# Side-chain fit in a minibinder against molybdopterin synthase

The starting design was a helical minibinder of 93 residues, directed at the catalytic subunit of molybdopterin synthase from Bacteroidota. When modeled with this target, it had no reliably defined position on the surface.

Target sequence: MRSALKPATSSSSSPPWPVADPNDHIDVQLSATALSLQVCRDFVVHPSCGGLCFFEGTIRDLNLGATVTHLEFEAYAPMAVKEMTKIAVAARNDFGLHAVALHHRTGDLAIGETAVIIAVSSVHRKPAFEGCEFIIDELKKTVPIWKREYRADGSHWLNAHP

Starting binder: MKKTLKEIVEEYIDQMADADSWEEVFKIIDEAEKEFKKYGLGEKVEILKEKMKKLSKDYDKPSSTVVGKFFLKNPIEFLSFLDAVKAVDKARQ

Computed backbone of the complex, before any changes:
Amino acid sequence: MRSALKPATSSSSSPPWPVADPNDHIDVQLSATALSLQVCRDFVVHPSCGGLCFFEGTIRDLNLGATVTHLEFEAYAPMAVKEMTKIAVAARNDFGLHAVALHHRTGDLAIGETAVIIAVSSVHRKPAFEGCEFIIDELKKTVPIWKREYRADGSHWLNAHP
Amino acid sequence: MKKTLKEIVEEYIDQMADADSWEEVFKIIDEAEKEFKKYGLGEKVEILKEKMKKLSKDYDKPSSTVVGKFFLKNPIEFLSFLDAVKAVDKARQ
């Protein structure tokens, strides 16, 4: 937890919707196929939530060499899913979110394709903004997902650290 | 076949993530080294063991988060091991 962010600690901090299981309203996926923002949105919508926030991280051509043909994300899936789930649950609990969808792409990607989608919902907008930012920041710190740049003459490994 | 070597790697990683002490972690790694030596992969496990020893100096206790950080910080060594494991699994089909 970042020291600048403090969880809600009041006795009335319970969400307005039931949470019987730590993973209730949490959707964490690693996918070798294209991610869907619509799927993530459909998961997090709720009539009581007026704050929806989405982050979509795409593959950019800026700062890529002229010889880079595509990228690949490699993940150690059991640990990656475990750590992504911990982050999503922490975000939901600490910011009072209704739901979190956190989908990350694996395998081959072209420039412009979506690498990660974060979707969150909350009653009001501020927790959604803060929760969404918390998730992307933590994901880069602890989740074993690596970016590989492929070049015309061979493969090259790069660690995609924030 | 029954269990793949990839599945066996996953079981060892789960044990390390759940371990209560670094002594336990290194016992698990020693067991993995003996297992994977049967397939010519003992040296790759030994490299990972040395990297884990370095990491253990920075944390009082293991945890799933610390084990995740290990793999994030040592992608070349770990992915080299996994690639070799996948190759052995493929040859055993």

All structures and binding effects described here were computed, and none has been checked by experiment. Each mutant was made from the running best, initially the starting design, and compared with it.

## 1. Ser64Asn and Phe78Glu

Swapping Ser64Asn in binder helix 4 and Phe78Glu in helix 5 was predicted to impair binding. Trading an aromatic ring for a carboxylate may have removed useful nonpolar surface, but the pose remained uncertain and neither swap was tested alone.

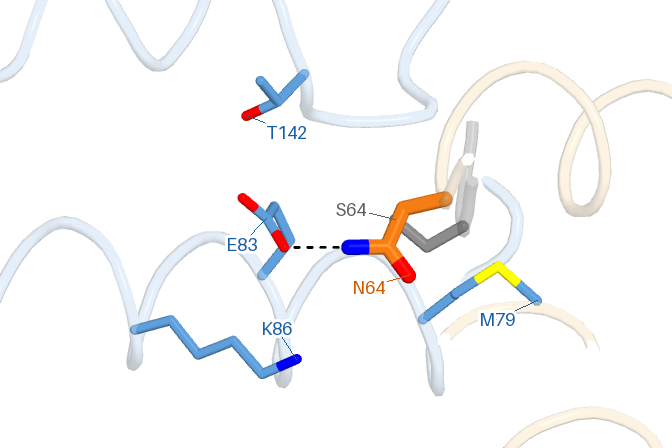
Ser64Asn near target Met79, Glu83, Lys86 and Thr142, with the old binder overlaid on the new pose, the old side chain gray, the new one orange and target residues blue. Each close-up shows one of several predicted models, with close polar atoms joined by dashes; the text counts only contacts that most of the models share.

## 2. Glu10Ile and Ser64Lys

With Glu10Ile in helix 1 and Ser64Lys, predicted binding was weaker. Both swaps made the binder's charge more positive, but there were no dependable contacts to connect this with the loss.

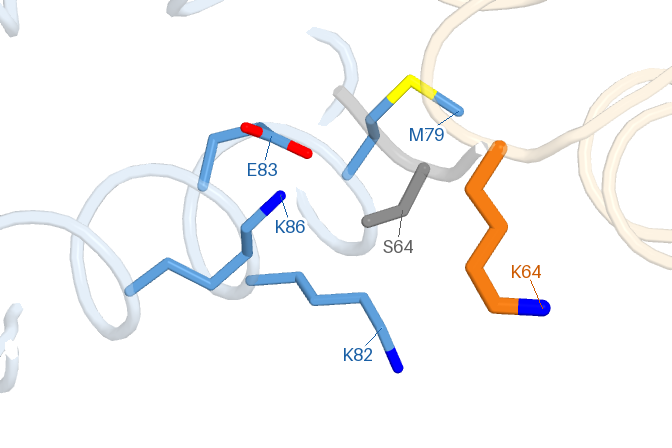
Ser64Lys beside target Met79, Lys82, Glu83 and Lys86.

## 3. Ser64Ala and Phe71Tyr

Ser64Ala and Phe71Tyr, both in helix 4, weakened predicted binding. One removed a hydroxyl and the other added one to a ring. The placement was too uncertain to show which mattered.

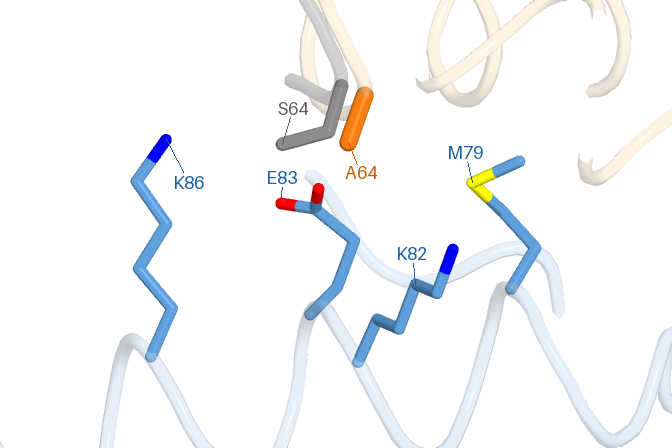
Ser64Ala with target Met79, Lys82, Glu83 and Lys86.

## 4. Ser64Arg

Ser64Arg left predicted binding about the same and was not kept. The arginine lay near target Lys82, an unfavorable pairing of positive charges. Even so, the position tolerated a large side chain, which cautioned against blaming the earlier losses on the removal of serine alone.

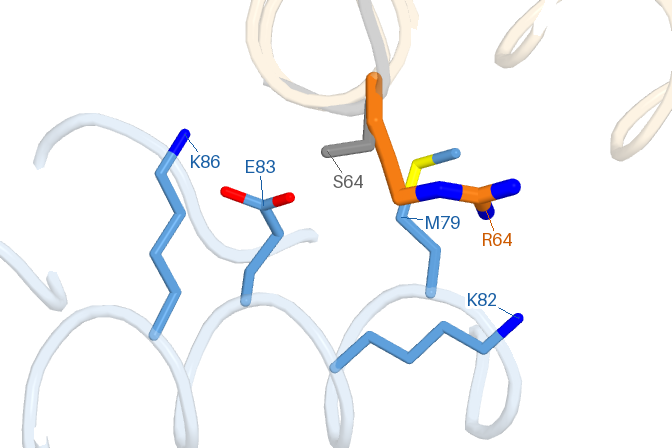
Ser64Arg alongside target Met79, Lys82, Glu83 and Lys86.

## 5. Gly68Asp and Leu79Asn

Gly68Asp in helix 4, paired with Leu79Asn in helix 5, was predicted to impair binding. Both introduced polar groups, which are costly to bury without partners, although no trustworthy pose was available to support that explanation.

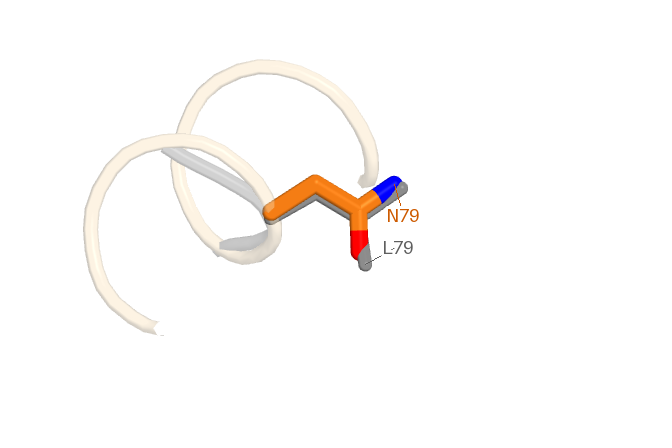
Leu79Asn, with the old binder overlaid on the new pose and no target residue near enough to draw.

## 6. Ser64Glu and Leu79Ala

Predicted binding was weaker with Ser64Glu and Leu79Ala. The mutant gained a negative charge and lost much of a hydrophobic side chain. Either could have been responsible, and the unsettled pose did not distinguish them.

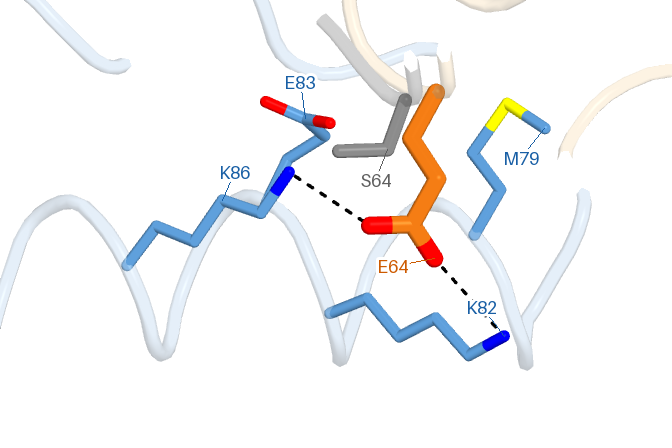
Ser64Glu near target Met79, Lys82, Glu83 and Lys86.

## 7. Pro75Asp

Pro75Asp, in helix 5, was predicted to impair binding on its own. Contacts could not be assigned, but the result suggested that proline's rigid, nonpolar ring suited this position better than a carboxylate.

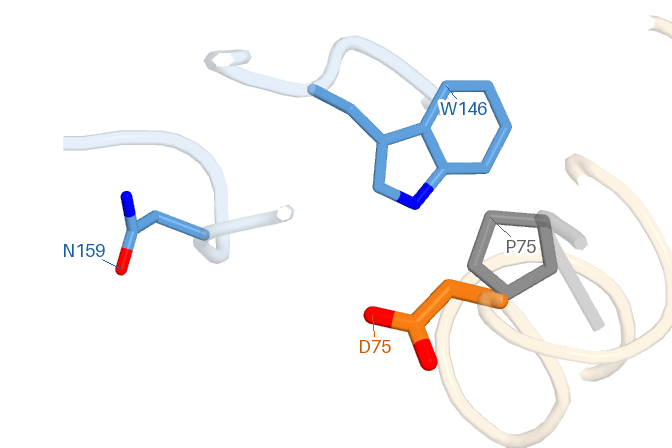
Pro75Asp beside target Trp146 and Asn159.

## 8. Asp18Glu

Asp18Glu in helix 1 made little difference to predicted binding and was set aside. It preserved the charge while adding a methylene group, and the binder's placement stayed unresolved.

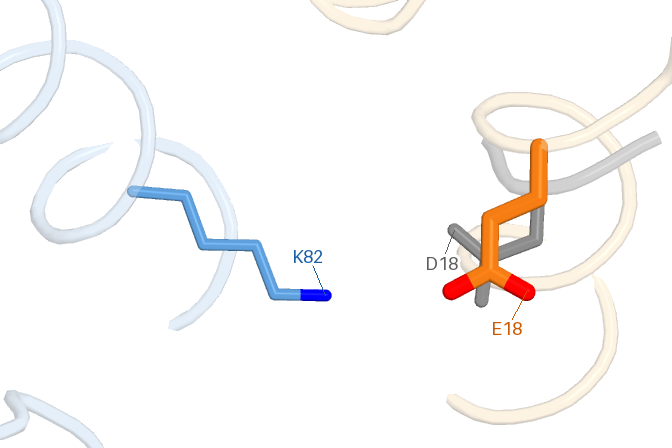
Asp18Glu with target Lys82.

## 9. Glu10Phe

With Glu10Phe, predicted binding was essentially unchanged. Replacing an acid with an aromatic ring did not settle the pose, and the swap was not retained.

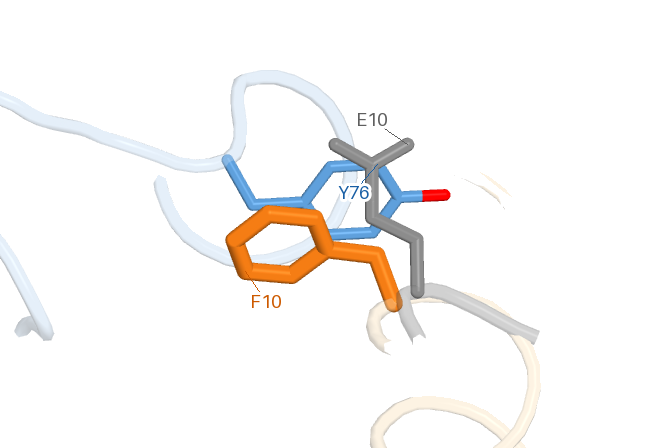
Glu10Phe near target Tyr76, with the old binder superimposed on the new pose.

## 10. Ile13Tyr and Pro75Leu

Ile13Tyr in helix 1, together with Pro75Leu, gave weaker predicted binding. No reliable contacts explained the loss. It was consistent with a preference for proline at binder position 75, though the bulkier tyrosine could equally have been the cause.

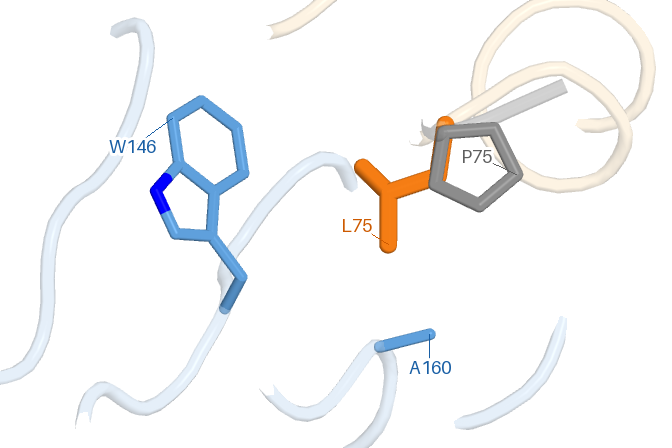
Pro75Leu near target Trp146 and Ala160, with the old binder overlaid on the new pose.

## 11. Leu79Val

Leu79Val had no clear effect on predicted binding and was not carried forward. The valine rested against target Trp146 and Leu158. A smaller hydrophobic side chain apparently served this nonpolar patch about as well as leucine.

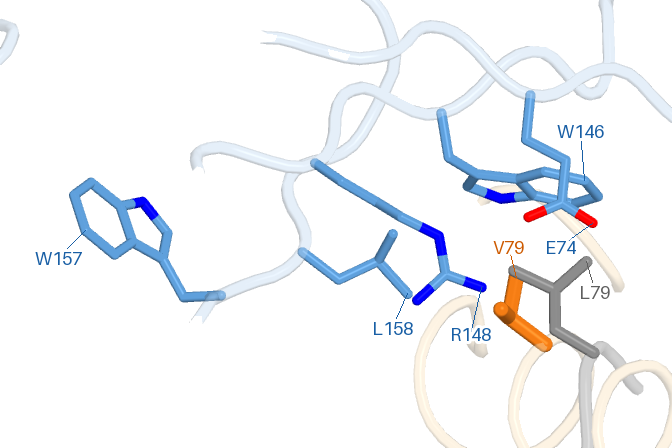
Leu79Val among target Glu74, Trp146, Arg148, Trp157 and Leu158.

## 12. Ala17Phe and Leu72Phe

Ala17Phe in helix 1 and Leu72Phe in helix 4 were together predicted to impair binding. The added rings may have crowded the fold or the interface, but the pose was too doubtful to tell. The starting design remained the running best.

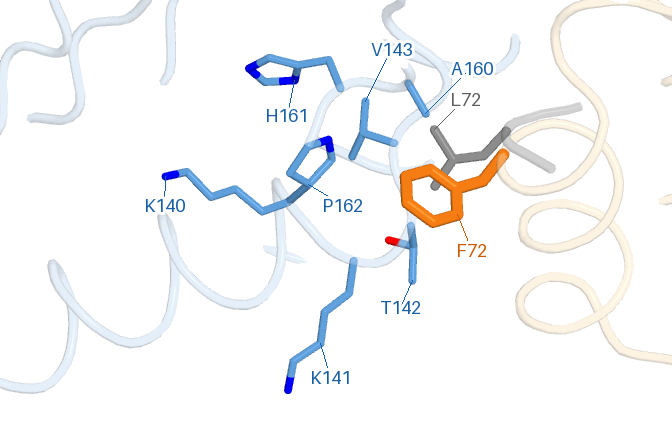
Leu72Phe with target Lys140 through Val143 and Ala160 through Pro162.

## 13. Thr65Ser

Thr65Ser in helix 4 was predicted to improve binding greatly, and this mutant became the running best. Whereas the threonine design had lacked a defined pose, binder Ser65 formed hydrogen bonds with target Glu83 and Lys86, made a backbone hydrogen bond to Glu83, and lay against target Thr142.

Serine retains threonine's hydroxyl, which can both donate to a carboxylate and accept from a lysine, but lacks its methyl branch. The likely inference was that this site welcomed the hydroxyl and had little room for branching.

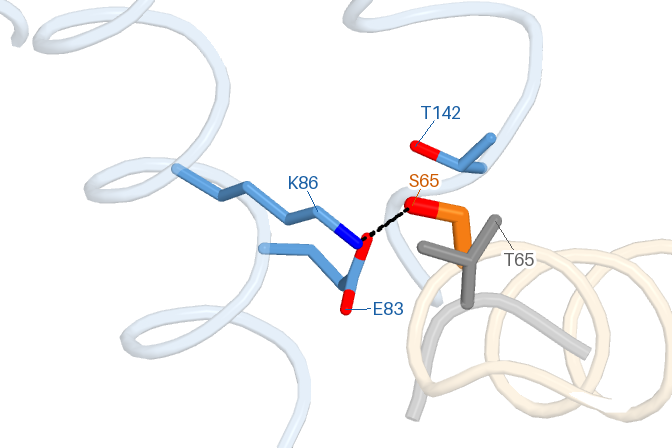
Thr65Ser beside target Glu83, Lys86 and Thr142.

## 14. Lys6Ala and Gly68Ala

Adding Lys6Ala and Gly68Ala made predicted binding stronger, and both joined Ser65 in the running best. Position 6, in helix 1, had no persistent target contact before or after. Binder Gly68 had only grazed target Met79, Thr142 and Pro144, whereas alanine nestled against target Met79 and Glu83.

The new methyl plausibly filled a small gap and steadied the helix, although its contribution was not separated from that of Lys6Ala. The gain came despite the loss of the Ser65 backbone hydrogen bond and a new approach of binder Asp83 to the similarly charged target Glu74.

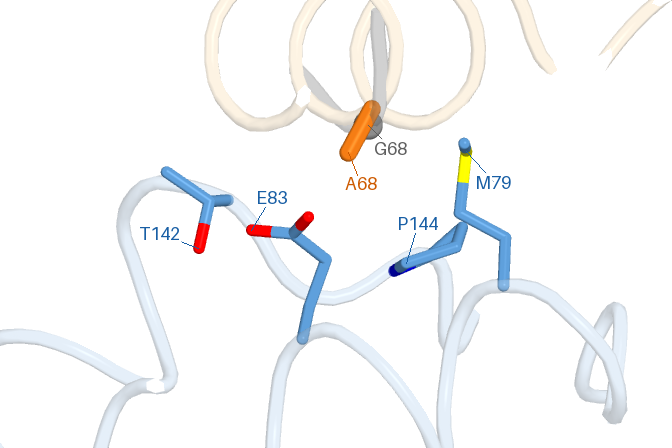
Gly68Ala with target Met79, Glu83, Thr142 and Pro144.

## 15. Phe71Leu and Arg92Leu

Phe71Leu and Arg92Leu were predicted to improve binding, and both entered the running best. Binder Phe71 had leaned on target Met79, and leucine reached target Tyr76 as well. Meanwhile, binder Ile13 and Val67 lost their contacts with Met79.

Leucine may have fitted this hydrophobic surface better than a flat, rigid ring. Position 92 in helix 5 made no lasting target contact with either side chain, but an indirect contribution could not be excluded.

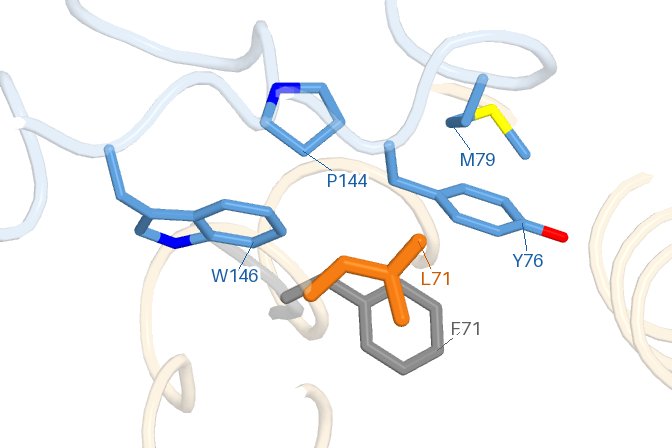
Phe71Leu among target Tyr76, Met79, Pro144 and Trp146.

## 16. Ser65Val and Leu72Met

With Ser65Val and Leu72Met, predicted binding was far weaker, and neither swap was kept. Valine lost serine's hydrogen bonds to target Glu83 and Lys86 and merely brushed Glu83 and Thr142. Binder Met72 preserved leucine's packing against target Thr142 and Pro144 and its backbone hydrogen bond to Trp146, while also reaching Lys141 and Val143. Elsewhere, binder Phe78 lost contact with target Trp146.

Valine was the likelier cause, since it removed the hydroxyl and restored a branch like threonine's, but methionine may have shared in the loss.

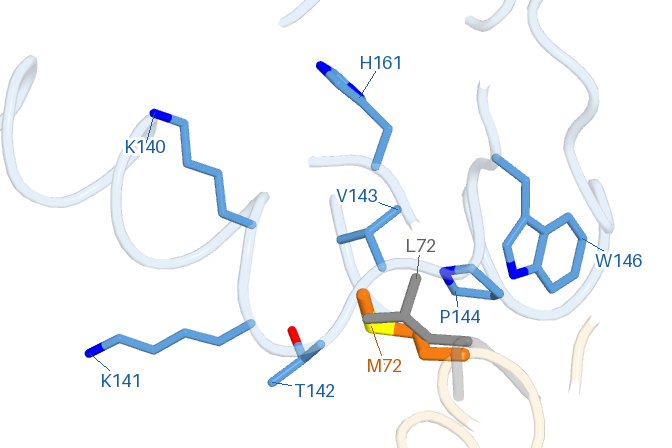
Leu72Met with target Lys140 through Pro144, Trp146 and His161.

## The resulting design and the target's preferences

The best design overall was mutant 15, carrying Lys6Ala, Thr65Ser, Gly68Ala, Phe71Leu and Arg92Leu. Its predicted binding was far stronger than that of the start, and its interface was modeled with confidence.

Final binder: MKKTLAEIVEEYIDQMADADSWEEVFKIIDEAEKEFKKYGLGEKVEILKEKMKKLSKDYDKPSSSVVAKFLLKNPIEFLSFLDAVKAVDKALQ

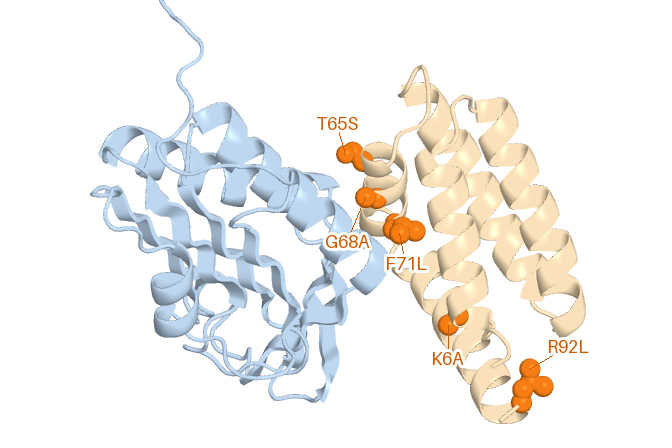
The whole final complex, with the target pale blue, the binder pale orange and side chains that differ from the start shown as orange spheres.

The predictions favored compact side chains where binder helix 4 met the target's helices. The clearest preference was for serine at position 65, offering an unbranched hydroxyl side chain to target Glu83 and Lys86. Alanine at 68 and leucine at 71 suited the surface around target Met79, though each arrived with a second swap. Binder Ser64 also hydrogen-bonded to Glu83, and Leu72 combined packing with a backbone hydrogen bond to target Trp146.

Helix 5 supplied a nonpolar face, with binder Pro75, Phe78, Leu79 and Leu82 covering the patch formed by target Tyr76, Trp146 and Leu158. From helix 1, Glu10 and Ile13 rested on target Pro78 and Tyr76 respectively, and Asp14 formed a salt bridge with target Lys82. Binder Asp14 and Leu82 were never varied, so their importance remained an inference from the model.

The predictions argued most directly against threonine at binder position 65 and aspartate at 75. Paired swaps cautioned more tentatively against valine at 65, charge at 68, polar replacements at 78 and 79, and added aromatic bulk at 13, 17, 71 and 72. Overall, they favored a small hydrogen-bonding side chain at the target's charged site, flanked by closely fitted hydrophobic ones.